Side-chain changes in a minibinder against rat S100-A6

The site on rat Protein S100-A6 posed a mixed chemical problem. Its helices and loops presented leucines, isoleucines and aromatic rings alongside acidic and basic residues. A binder had to shield the nonpolar groups from water without crowding them, while leaving the charged groups solvated or suitably paired.

Target sequence: MACPLDQAIGLLVAIFHKYSGKEGDKHTLSKKELKELIQKELTIGAKLQDAEIARLMDDLDRNKDQEVNFQEYVAFLGALALIYNEALK

Starting minibinder, 73 residues: SPPSAEDADINERNIPPFVVAFRLILFYFEKNPGEVSRRARDVLRELRDIFRKSKNPAAKELAKEIEAFLKAL

Computed backbone of the complex, before any changes:
């Protein structure tokens, strides 16, 4: 059985590919795929409306290619983890 | 301890993921205002100040939204 941190990293990677692999470029997340990932994999995102998700995508995708690559995904989760860390203090 | 003037983890290069993350968090708090702790309020004020100083338009807009949310509590 892998160590807990290895498992966490494995899940992070697996979740990205679960949604990026559904359609189009299998190495990036479309707006639709990002929506599904946030709504289904993050408790804080479960009740977001389509307009709110679109706003999040626009904030992340400033170059307007409508895709989120793995690096941007990891950066977003890192920012979220830092926020969670502050909330736990 | 407070991050003081040394919030070096957020800079112009990495601001977009922080804007996204905090906008998501702010949407959540708007739907669940009773979950906003005293510490969460302090963090939001600090981030408002960081984002207000950014050249990134989305960060500036988020700072305004954070301010409005804090005033409404």

Every structure here, like every gain, loss or tie, was computed rather than measured. Each step made one or two changes to the binder and was compared with the parent sequence, the best design up to that point.

Step 1. With Leu24Tyr in helix 2, the binder's predicted hold on the target stayed as poor as before. Neither version could be placed reliably on the target, so the effect of trading a branched aliphatic side chain for a phenol could not be read. The start remained the parent sequence.

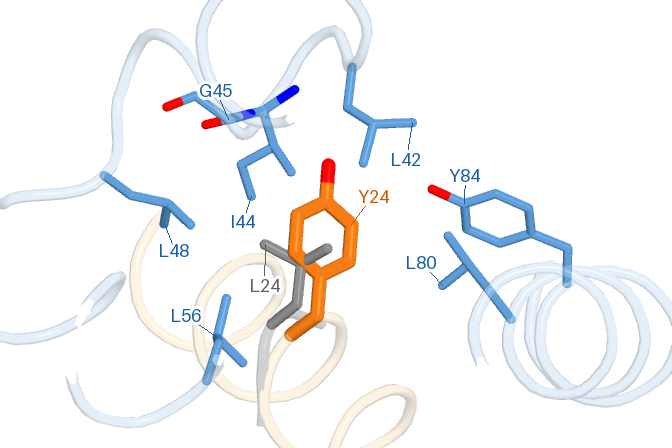
Leu24Tyr near target Ile44, Leu48, Leu56 and Leu80, with the old side chain gray, the new one orange and target residues blue. These views use one predicted model apiece and draw its polar contacts as dashes; the discussion ignores those that don't recur across predictions.

Step 2. Phe27Asn+Glu65Asp was evaluated, and this binder was predicted to bind as poorly as the parent sequence. Helix 2 lost an aromatic ring and an acid in helix 4 became shorter, but the binding geometry remained uncertain. Neither change was kept.

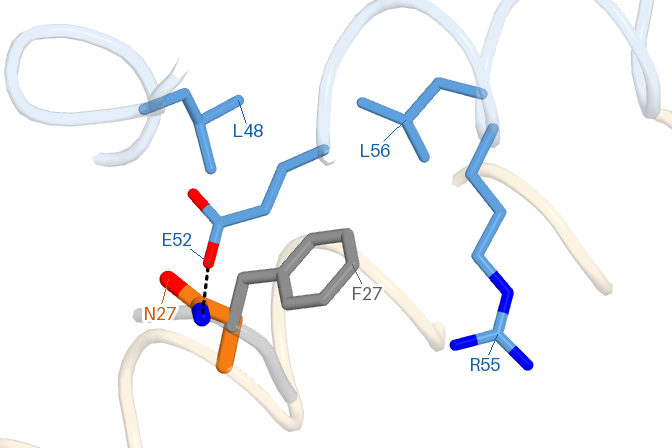
Phe27Asn beside target Leu48, Glu52, Arg55 and Leu56.

Step 3. The Val20Ala+Lys31Arg variant was expected to be better able to bind the target. A defined complex now appeared, with helix 2 placing Ala20 against target Asp59, Leu60 and Phe76. Binder Arg31 lay against target Lys47 and formed a salt bridge with target Glu52. The smaller alanine may have let the helix settle closer, and arginine may have reached the acid more easily, but their effects were not separated. Both were carried forward.

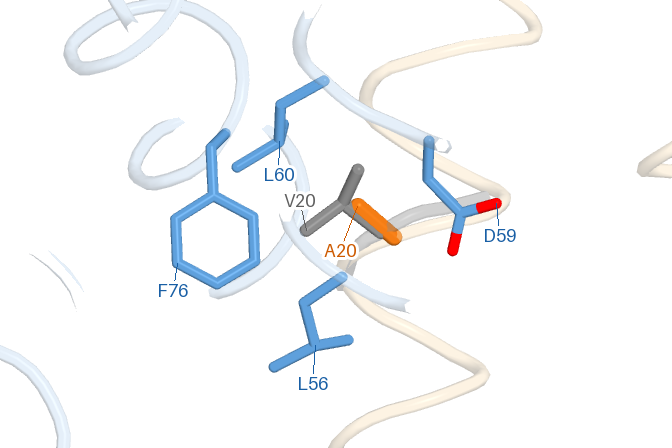
Val20Ala among target Leu56, Asp59, Leu60 and Phe76.

Step 4. The complex with the Glu6Ala+Asp7Phe variant was modelled as far tighter than that of the parent sequence. The two helix 1 acids had made no lasting target contact, whereas both replacements rested against target Glu86. Binder Arg39 lost contact with target Lys89. Removing negative charges near a glutamate plausibly eased repulsion while adding packing surface. The pair was kept.

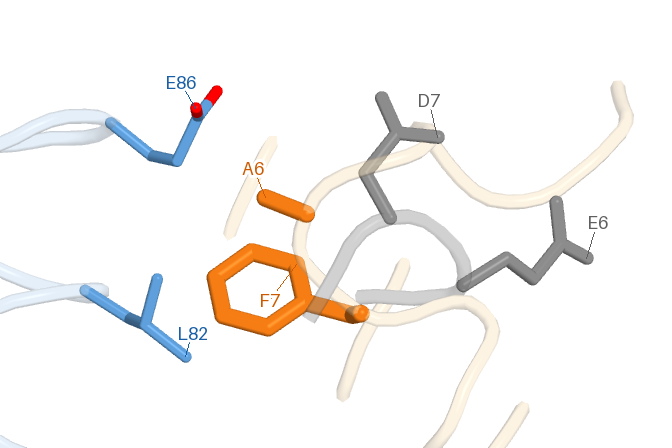
Glu6Ala+Asp7Phe near target Leu82 and Glu86, with the old binder laid onto the new pose.

Step 5. With Leu24Trp present, the binder's hold was predicted to loosen. Binder Leu24 had sat among target Ile44, Leu48, Leu56 and Leu80. Tryptophan kept these neighbours and also reached target Ile38, Leu42, Thr43 and Phe76. The large indole perhaps fitted the hollow awkwardly, since touching more residues need not mean matching their shape. Leucine stayed.

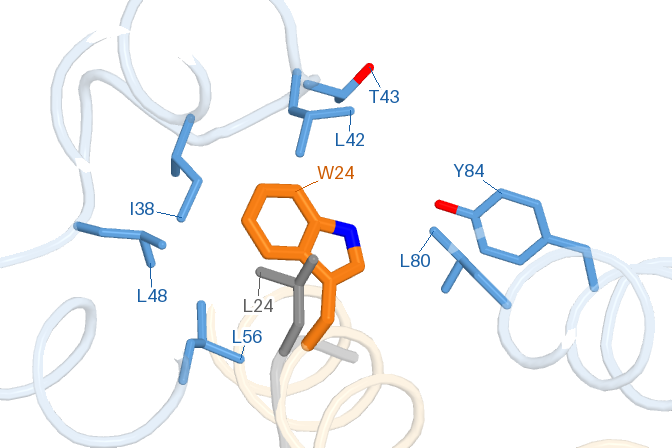
Leu24Trp among target Ile38, Leu42, Thr43, Leu48, Leu56 and Leu80.

Step 6. On evaluation, Pro17Phe+Val43Met gave weaker predicted binding than the parent sequence. In helix 2, Pro17 had touched target Ala75, and phenylalanine added target Arg62 and Glu72. In helix 3, methionine exchanged valine's contact with target Glu86 for Ile83 while keeping Ala87. A ring among charged groups, or the loss of proline's rigidity, may have been costly, though neither change was tested alone. Both were dropped.

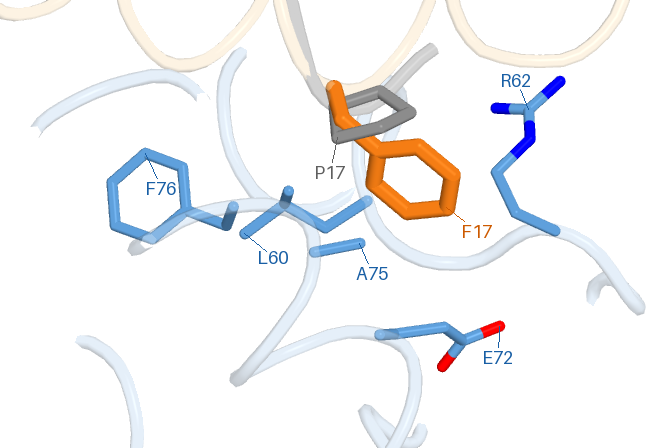
Pro17Phe near target Arg62, Glu72 and Ala75.

Step 7. The Leu24Met variant was expected to leave the binder less able to bind. Methionine retained all of leucine's partners and added target Leu42 and Phe76, so the contacts alone did not explain the decline. As with tryptophan, shape may have mattered more than reach, and a flexible chain also costs more entropy to immobilize. The parent sequence stood.

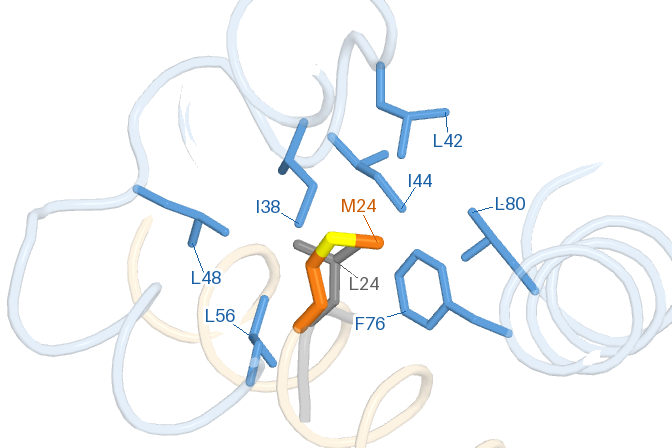
Leu24Met among target Leu42, Ile44, Leu48, Leu56, Phe76 and Leu80.

Step 8. The complex with the Phe27Leu variant was computed to be less tight than that of the parent sequence. Both side chains met target Leu48 and Glu52 from helix 2, but binder Val19 lost target Asp59 and binder Leu24 lost target Leu56. New hydrogen bonds from binder Arg31 and Arg39 to the target backbone did not compensate. The broad ring may have supported the surrounding packing, and it was retained.

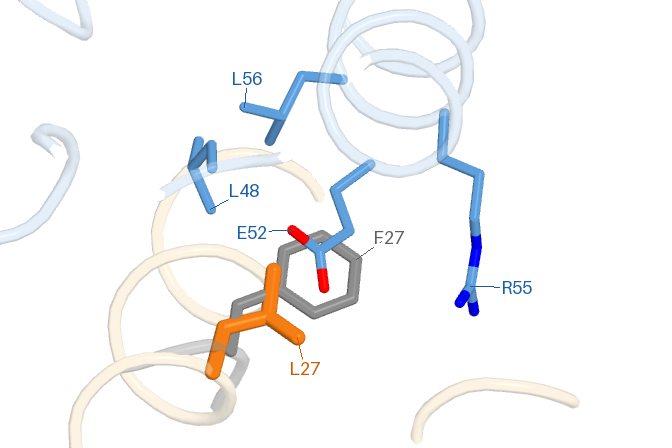
Phe27Leu beside target Leu48, Glu52, Arg55 and Leu56.

Step 9. Provided Ala58Asn was present, the predicted hold tightened slightly. This helix 4 alanine had only grazed target Asp59, whereas asparagine hydrogen-bonded to target Asp58 and Asp59. An amide can donate hydrogen bonds to carboxylates, although competition from water probably limited the benefit. Binder Arg23 also gained packing against target Asp59, as did binder Phe27 against target Leu56. The change joined the parent sequence.

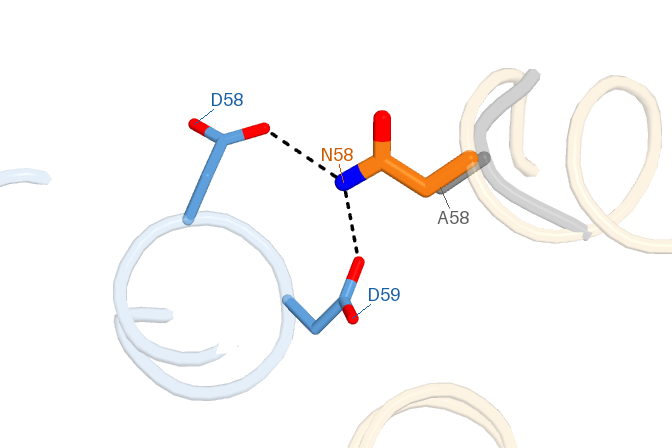
Ala58Asn beside target Asp58 and Asp59.

Step 10. Glu65Asp was evaluated alone, and the binder was predicted to bind about as strongly as the parent sequence. The shorter acid preserved the salt bridge from helix 4 to target Arg55, suggesting some latitude in length, although binder Arg23 lost its bridge to target Asp59. Glutamate was kept.

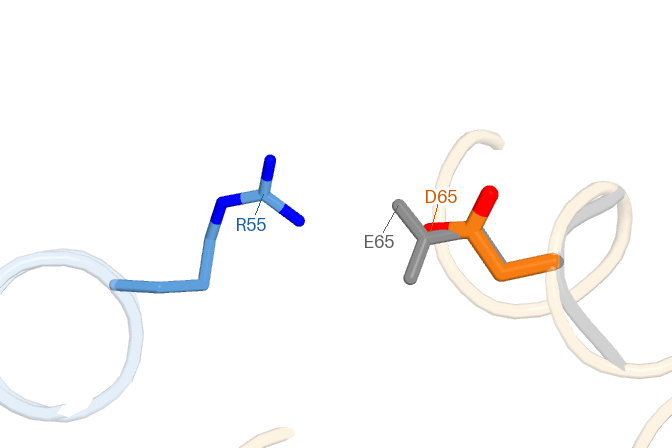
Glu65Asp beside target Arg55.

Step 11. The Leu24Phe+Ala40Asp variant was expected to be about as able to bind as the parent sequence. Phenylalanine kept leucine's contacts with target Ile44, Leu48, Leu56 and Phe76 and added Ile38, Leu42, Gly45 and Leu80. In helix 3, Ala40 had skimmed target Ala87, while aspartate hydrogen-bonded to the backbone of target Leu88. Either both changes were tolerated or their effects cancelled, and neither was adopted.

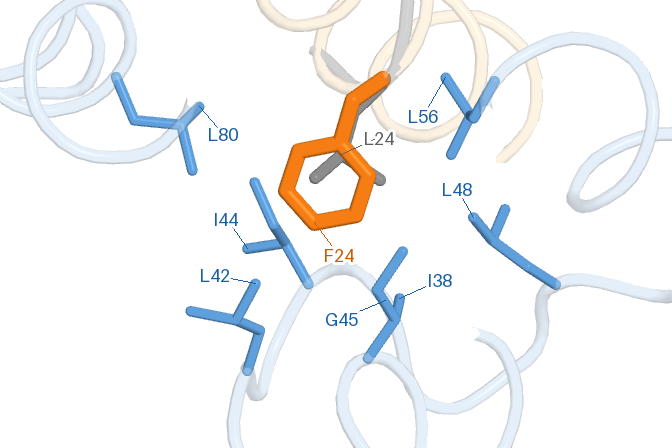
Leu24Phe among target Ile38, Leu42, Ile44, Leu48, Leu56 and Leu80.

Step 12. The complex with the Ala20Ser variant was modelled as roughly as tight as that of the parent sequence. Serine kept alanine's contacts with target Asp59, Leu60 and Phe76 and hydrogen-bonded to the backbone of target Leu56. That bond may only have repaid the cost of stripping water from the hydroxyl. Alanine remained.

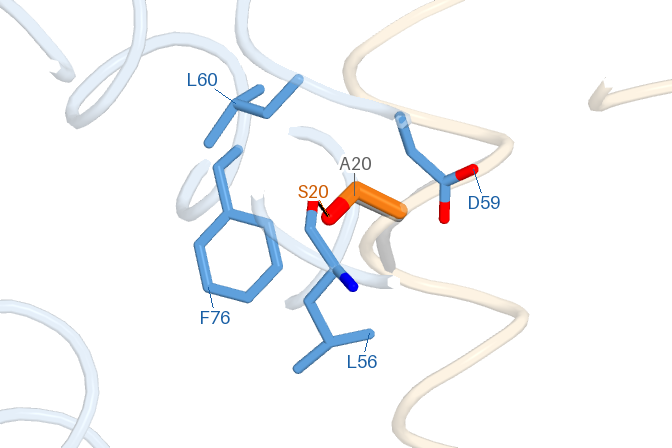
Ala20Ser among target Leu56, Asp59, Leu60 and Phe76.

Step 13. With Ser37Leu+Glu61Trp present, the predicted hold loosened greatly. Binder Glu61 in helix 4 had formed a salt bridge with target Arg55, and Ser37 in a binder loop had brushed target Ala87. Neither replacement made a persistent target contact. The lost charge pair was a plausible cause, but leucine could also have disturbed the loop. Both changes were discarded.

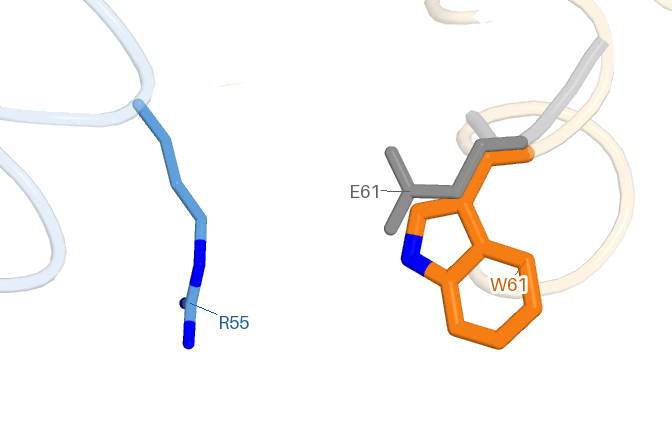
Glu61Trp near target Arg55.

Step 14. Ala21Phe+Glu65Asp was evaluated, and predicted binding was far weaker than for the parent sequence. Binder Ala21 had nestled against target Phe76, Ala79 and Leu80, and binder Glu65 had paired with target Arg55, but the variant had no reliable placement. Because Glu65Asp alone had been about neutral, the phenylalanine was the likely cause, presumably too bulky where helix 2 approached the target closely. The parent sequence was retained.

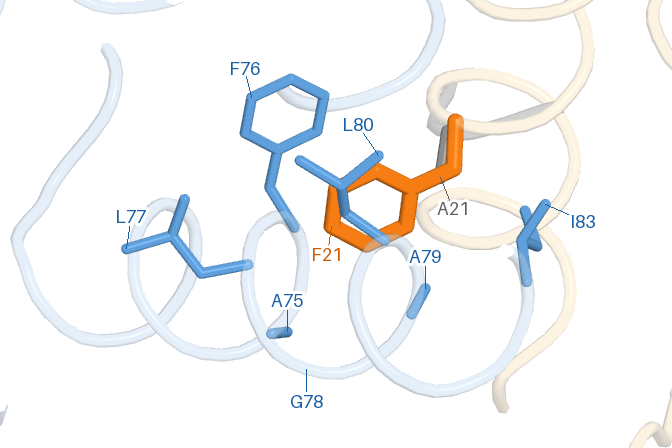
Ala21Phe near target Phe76, Ala79, Leu80 and Ile83.

Step 15. The Phe22Ala variant was expected to leave the binder better able to bind. The helix 2 ring had leaned on target Ile83, which alanine scarcely reached. Binder Phe7 now met that isoleucine, binder Arg31 hydrogen-bonded to the backbone of target Lys47, and binder Arg39 touched target Ala87, though binder Phe29 lost target Leu88. Removing the ring may have given neighbouring side chains room to settle. The change was carried forward.

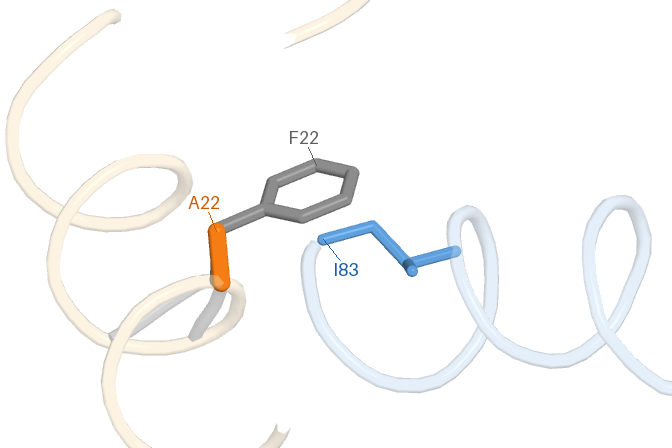
Phe22Ala beside target Ile83.

Step 16. The complex with the Phe7Leu+Glu65Asp variant was computed to be about as tight as that of the parent sequence. Leucine kept the contact with target Glu86 but not Ile83, and this time aspartate did not sustain the bridge to target Arg55. New hydrogen bonds, from binder Ser4 to target Glu86 and binder Asn58 to target Arg55, may have offset the losses. Neither change was kept.

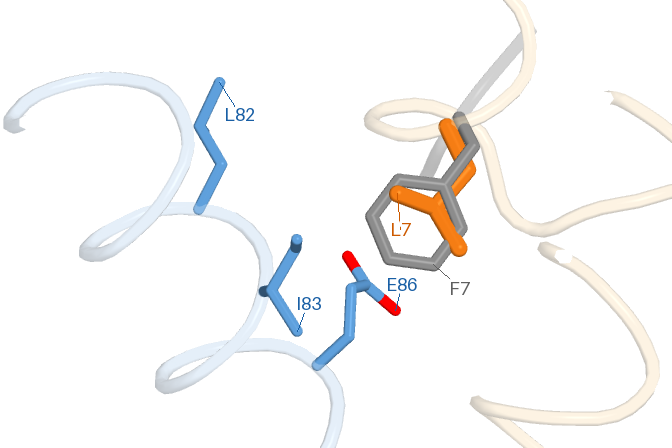
Phe7Leu near target Leu82, Ile83 and Glu86.

Step 17. With Ile25Val present, the predicted hold stayed about the same. This helix 2 isoleucine had contacted target Leu80, Ile83 and Tyr84, whereas valine touched target Ile44 and Ile83. Binder Leu24 picked up target Leu80, suggesting that a neighbour could cover for the smaller branched side chain. Isoleucine stayed.

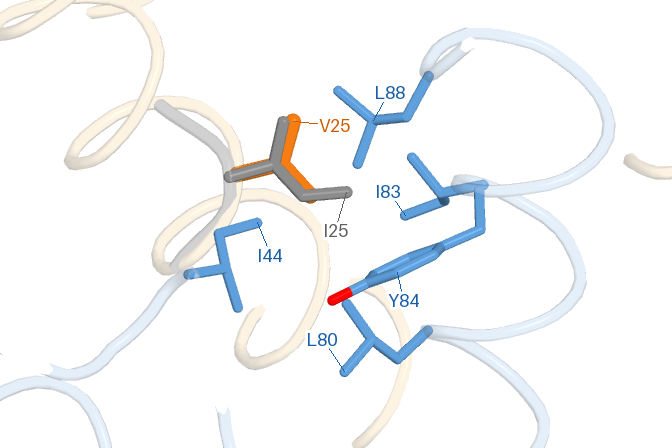
Ile25Val among target Ile44, Leu80, Ile83 and Tyr84.

The best design overall was that of step 15, which carried Glu6Ala+Asp7Phe+Val20Ala+Phe22Ala+Lys31Arg+Ala58Asn. It had a confidently modelled interface and was predicted to bind far better than the start.

Its sequence: SPPSAAFADINERNIPPFVAAARLILFYFERNPGEVSRRARDVLRELRDIFRKSKNPNAKELAKEIEAFLKAL

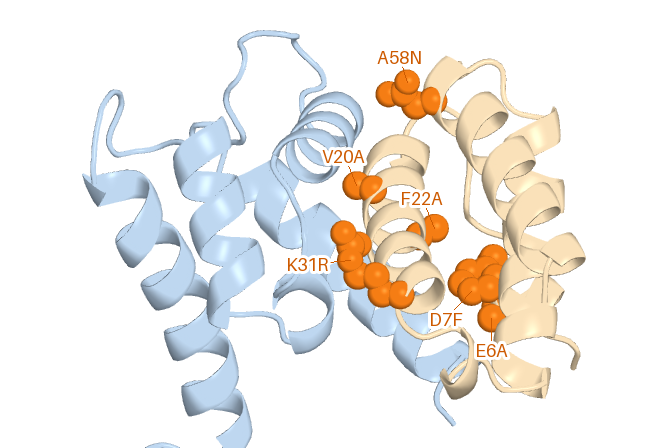
The whole final complex, with the target pale blue, the binder pale orange and side chains that differ from the start as orange spheres.

Against this target, the predictions favored an interface carried by binder helix 2. Its closest approach, around target Phe76, called for small residues: alanine or serine at binder position 20 and alanine at 21. Binder Leu24, isoleucine or valine at 25, and Phe27 covered the nonpolar surface that included target Ile44, Leu48, Leu56 and Ile83. At binder position 22, alanine was preferred to phenylalanine.

Around that core, the predictions favored complementary polar groups: binder Arg31 opposite target Glu52, binder Asn58 beside target Asp58 and Asp59, and binder Glu61 facing target Arg55, with either acid tolerated at binder position 65. Nonpolar residues at binder positions 6 and 7 were preferred, as a pair, to acids near target Glu86. The choices to avoid in the binder were a bulky ring at 21, tryptophan or methionine at 24, leucine at 27, and the combinations Pro17Phe+Val43Met and Ser37Leu+Glu61Trp. Matching size and charge appeared to matter more to predicted binding than adding contacts.